Side-chain swaps in a minibinder for a crystallin-like domain

The target, a beta/gamma crystallin 'Greek key' domain-containing protein from Rhodobacterales (possibly just one domain of it): MLRTLCLTIPLCAALTAPLSAQSSSETIVTPQEFEALTTGNTLYFERNGRFFGAEQFYTRRRSLWMNGAKECLDGEWFAKNDLICFDYGTERDPQCWHFIERSGQYSARAEGESAEFDIHLYDIDETPLDCKGPAVGA

The starting binder, 94 residues long: MPFFFDRFGFGSDGSFRFFDRDDRHFFLSPRERARRQARWRLKALEKLARELREARASGNSESQAQVSAAIIRVAMRFLAAMKQSGMSLEEVLQ

The site spans a strand-rich surface and a neighbouring helix. The binder's N-terminus lies against target W65, Y88, Q95 and W97, its following loops approach target F52 and Y122, and its second and third helices meet the target around Q32, E33, A36 and L37. All structures and binding changes here come from computer modelling, not measurement. Each variant is compared with the parent, the best design up to that point.

What does R41→L, in the binder's second helix, do?

Prediction: The swap is expected to help. Arginine lies against target Y106 and hydrogen-bonds to it and to the G104 backbone, whereas leucine only grazes Y106 and L37. Binder Q37 takes over the bond to G104, while binder R73 and R77 lose bonds to target I28 and T27. A compact nonpolar residue may suit this hydrophobic edge, though the contacts alone do not explain the gain. This variant becomes the parent.

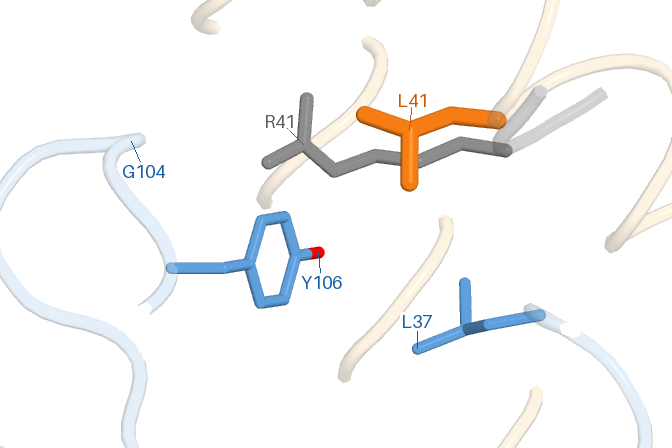
R41→L beside target L37, G104 and Y106, with the old side chain gray, the new one orange and target residues blue. In every panel, a dashed line is a polar contact in that particular model; a bond that most other predictions lack is treated as absent in the text.

How does F3→H, near the binder's N-terminus, fare?

Prediction: Binding is expected to stay about the same. Phenylalanine rests on target Q95, W97 and A110 and makes a backbone hydrogen bond to Q95. The more polar histidine merely brushes R92, Q95 and W97, so close packing here seems dispensable. The parent stays.

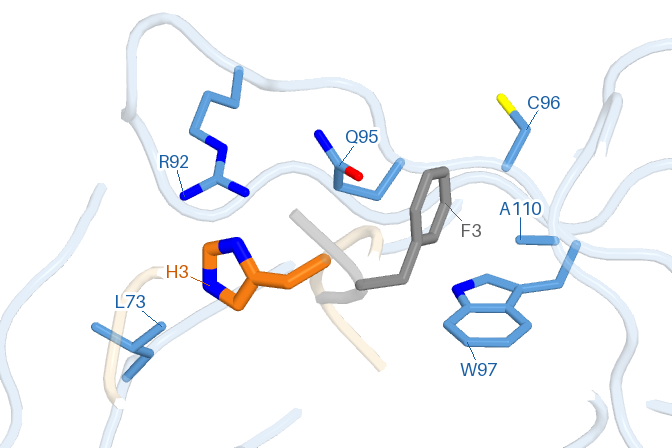
F3→H with target R92, Q95, W97 and A110.

What follows from R17→W in a binder loop?

Prediction: The variant is predicted to bind worse. Tryptophan keeps arginine's contacts with target F51 and G68 and adds A69, but the backbone-to-backbone hydrogen bond with F51 disappears. Binder F16 and F18 also leave target F52 and R50, although binder F8 reaches N67 and L73. The bulky ring probably displaces the loop, and R17 is retained.

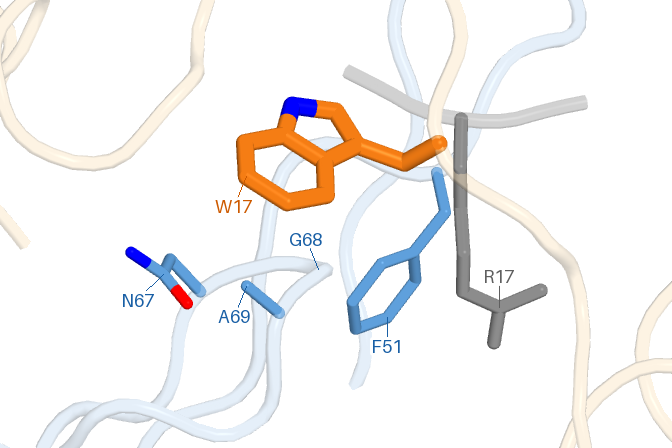
R17→W with target F51, N67, G68 and A69.

What about M1→F at the binder's tip?

Prediction: The predicted effect is neutral. Methionine sits among target F45, W65, F86, W97, F99 and A108, its backbone bonded to E55, Y88 and W97. Phenylalanine preserves all of this and also packs against E55 and I119. The aromatic pocket appears to accept either hydrophobic residue, and M1 remains.

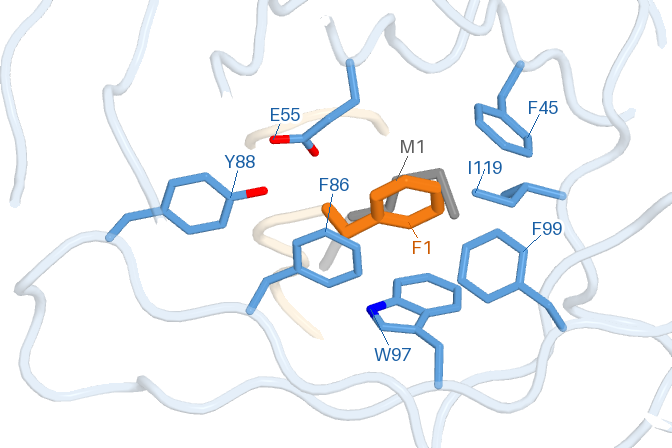
M1→F among target F45, E55, F86, Y88, W97, F99 and I119.

How does F4→L, in the binder's first helix, compare?

Prediction: Little change in binding is expected. Phenylalanine contacts target R92 and Q95, with a backbone hydrogen bond to Q95, while leucine has no lasting contact. Binder F10 gains contacts with target N67 and E71, which may compensate. The swap is not kept.

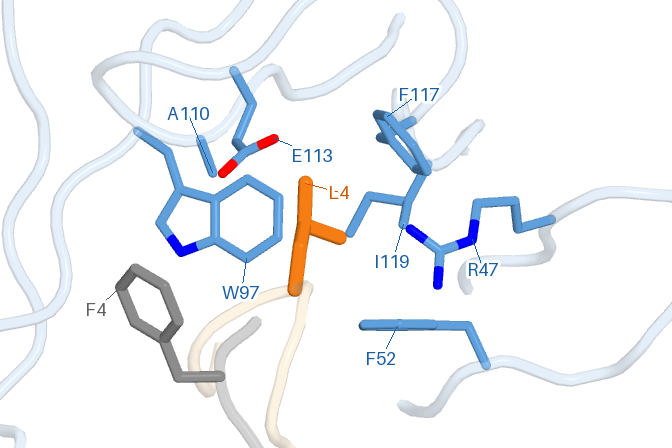
F4→L, with the old binder overlaid on the new pose, and target residues including F52, W97, F117 and I119.

What happens with A70→R in the binder's third helix?

Prediction: The variant is predicted to bind far worse, and no reliable bound arrangement emerges. Alanine only just reaches target E33. Arginine might seem a natural partner for that acid, but there is probably no room for a long side chain, and binder R73 and R77 already supply positive charge nearby. Alanine stays.

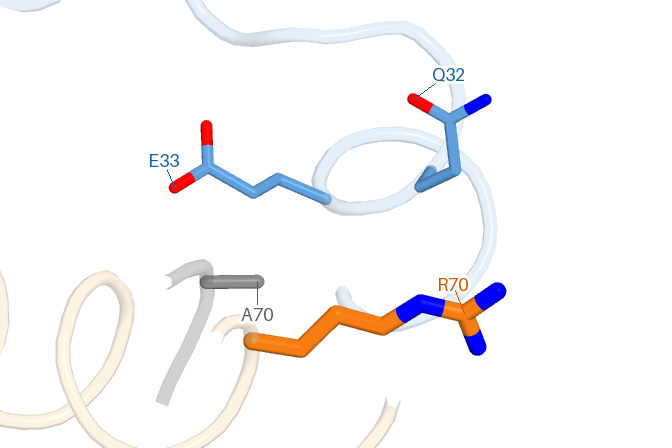
A70→R with target Q32 and E33.

What is the effect of S15→R in a binder loop?

Prediction: It is expected neither to help nor to hurt. Serine skims target F51, F52, N67 and G68, and arginine finds no consistent partner, so its charge apparently goes unused. Binder A70 settles against target E33, but the parent is unchanged.

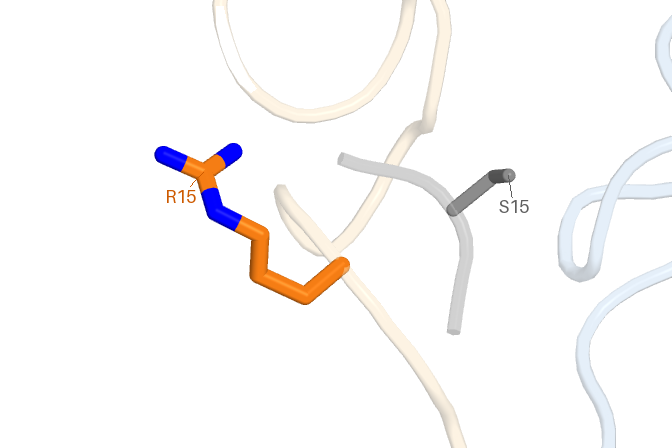
S15→R, with the old binder overlaid on the new pose and no target residue near enough to draw.

Back near the binder's N-terminus, what does F3→M do?

Prediction: Predicted binding is essentially unchanged. Methionine keeps the backbone bond to target Q95 and the packing on Q95, W97 and A110, and adds C96. Binder D6 also forms a salt bridge with target R92. Taken with histidine, this suggests a tolerant position, and F3 is retained.

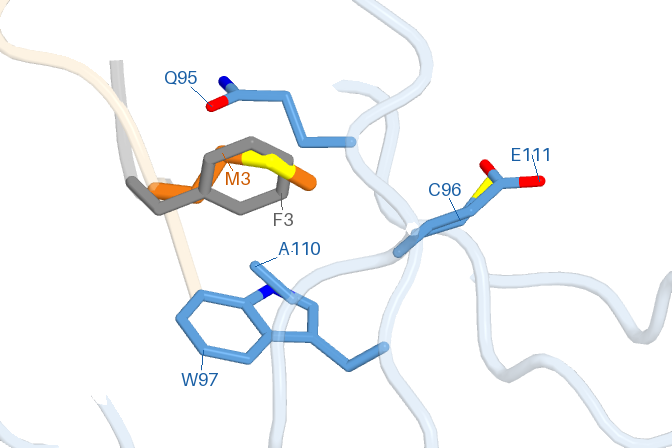
F3→M with target Q95, C96, W97 and A110.

How does the neighbouring binder swap P2→K fare?

Prediction: The variant is predicted to bind about as well as the parent. Like proline, lysine lies against target W65 and Y88. It adds contact with L73, a hydrogen bond to T90 and a salt bridge to D93. The cost of ordering and desolvating a flexible side chain may cancel these gains, and proline stays.

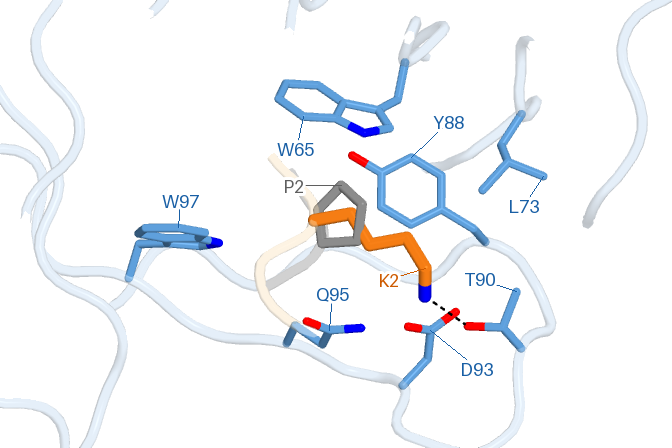
P2→K with target W65, L73, Y88, T90 and D93.

What comes of S12→V in a binder loop?

Prediction: No real effect on binding is expected. Neither serine nor valine holds a contact with the target, so the added hydrophobicity seems to have nothing to act on. Binder F4 loses its packing against target Q95, and the swap is dropped.

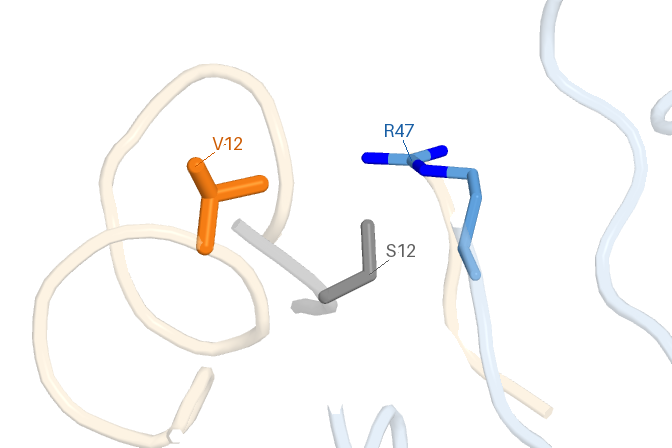
S12→V, with the old binder overlaid on the new pose, and target R47.

What does F4→Y do in the binder's first helix?

Prediction: The predicted effect is negligible. Tyrosine only brushes target R92 and Q95, giving up phenylalanine's closer packing and backbone bond. As with leucine, those contacts appear to matter little. The parent stands.

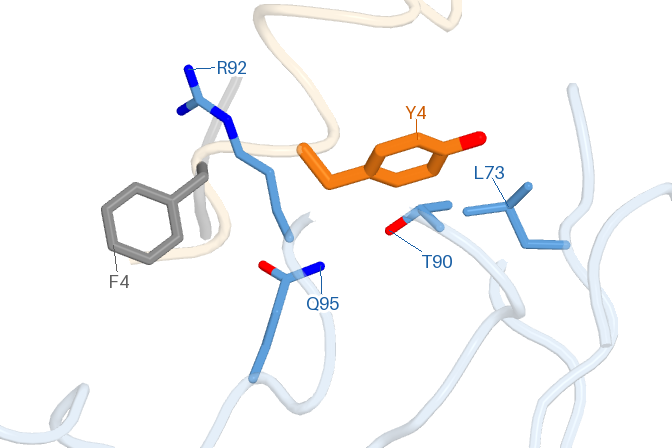
F4→Y with target L73, T90, R92 and Q95.

How does F19→V, in a binder loop, compare?

Prediction: This swap is expected to hurt. Phenylalanine spans target E46, G49, R50, F51 and Y122, while valine reaches only R50 and F51. Binder R17 also loses its packing against F51. The short, branched side chain probably cannot cover this patch, so F19 remains.

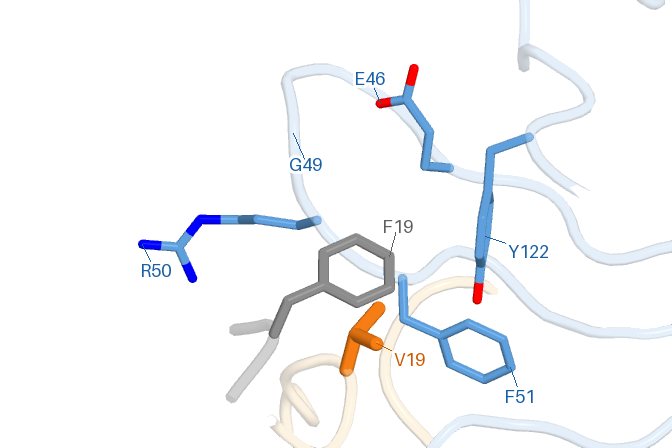
F19→V with target E46, G49, R50, F51 and Y122.

What follows from F26→A, further along the binder?

Prediction: The predicted effect is negative. The ring rests on target E46 and Y122, and alanine holds neither. Binder F19 replaces R17 in bonding to the target F51 backbone and touching G68, and binder R21 pairs with target E46. F26 therefore seems both to cover the target and to keep the loop in register. It is retained.

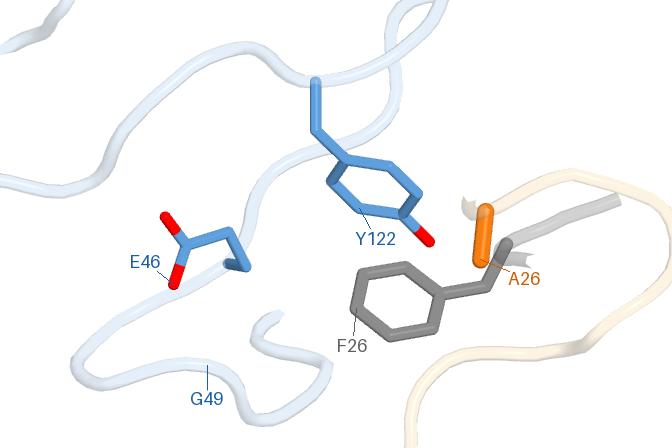
F26→A with target E46, G49 and Y122.

What about F18→E in the binder's loop?

Prediction: The variant is predicted to bind better. Phenylalanine simply lies against target R50, whereas glutamate keeps that contact and adds a salt bridge. Matching the arginine's charge is the likely source of the gain. E18 joins L41 in the new parent.

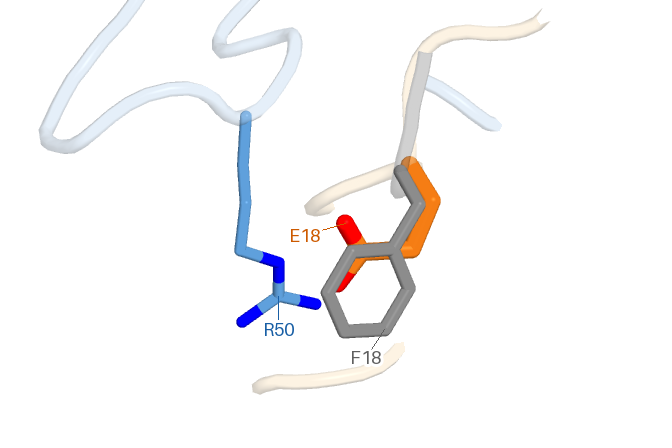
F18→E with target R50.

What does V67→T do in the binder's third helix?

Prediction: The predicted effect is positive. Valine hardly reaches target Q32, but threonine hydrogen-bonds to it, and binder L48 now rests against Q32 too. Threonine has nearly valine's shape, so its hydroxyl plausibly satisfies the amide without crowding it. T67 is carried forward.

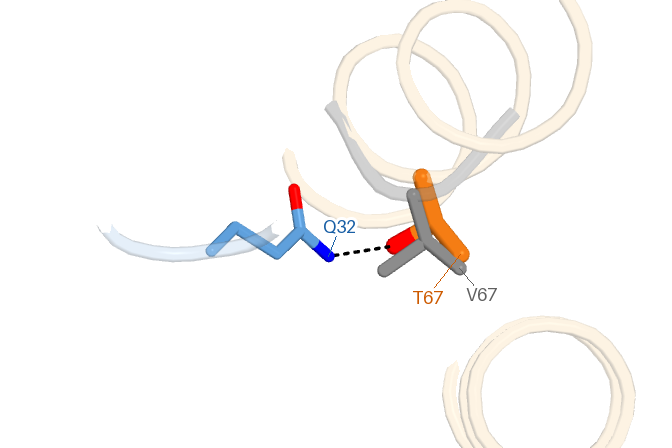
V67→T with target Q32.

How does F19→Y fare in the binder's loop?

Prediction: The variant is predicted to bind worse, and the binder shifts on the target. Tyrosine keeps target F51 and gains M66 but leaves E46, G49, R50 and Y122. Binder S15 loses its backbone bond with target G68, and binder F16 trades target R47 and R50 for G68. With valine also disfavoured, the patch seems to fit phenylalanine closely, leaving no good place for a hydroxyl. F19 stays.

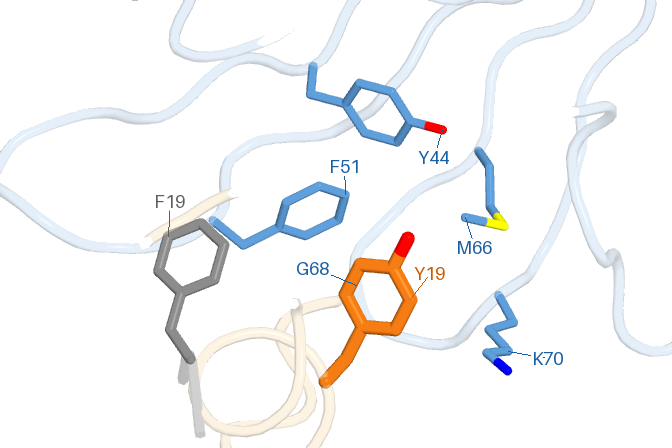
F19→Y, with the old binder overlaid on the new pose, and target Y44, F51, M66, G68 and K70.

What comes of F4→D in the binder's first helix?

Prediction: Binding is expected to be much the same. Aspartate keeps the contact with target R92 and the backbone bond to Q95, and adds a salt bridge to R92. Binder M1 also packs against target E55. As with leucine and tyrosine, the position seems indifferent to its side chain, and the parent stays.

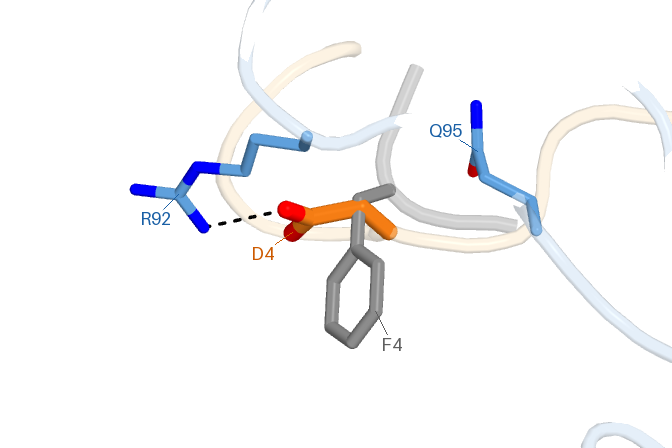
F4→D with target R92 and Q95.

The best design carries F18→E/R41→L/V67→T. It is predicted to bind far better than the start, with a confidently modelled interface: MPFFFDRFGFGSDGSFREFDRDDRHFFLSPRERARRQARWLLKALEKLARELREARASGNSESQAQTSAAIIRVAMRFLAAMKQSGMSLEEVLQ

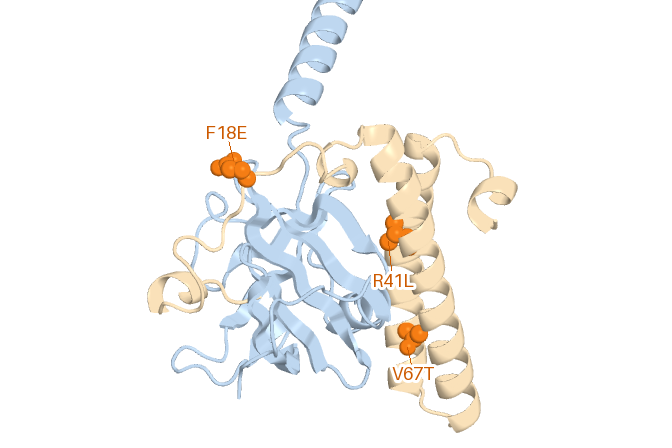
The whole final complex, with the target pale blue, the binder pale orange and side chains that differ from the start as orange spheres.

What, then, does this target want? In the binder's loops, the predictions favor phenylalanine at 19 and 26, against target E46 and Y122, arginine over tryptophan at 17, and glutamate at 18, facing target R50. In the helices they favor leucine over arginine at 41, small alanine at 70, and threonine at 67 to bond with target Q32. Position 1 fills an aromatic pocket with either methionine or phenylalanine, while 2, 3, 4, 12 and 15 tolerate the swaps tried.

Other modelled supports go untested. Binder W40 lies against target L37, Y106, L121 and I124, and binder R36, K43, R73 and R77 pair with the target acids D123, E126, E33 and E101.

The predictions argue against a long side chain at 70, a bulky ring at 17, shrinking 19 or 26, and adding a hydroxyl at 19. A new salt bridge is not enough by itself: it is expected to help at target R50, but to make little difference at R92 or D93.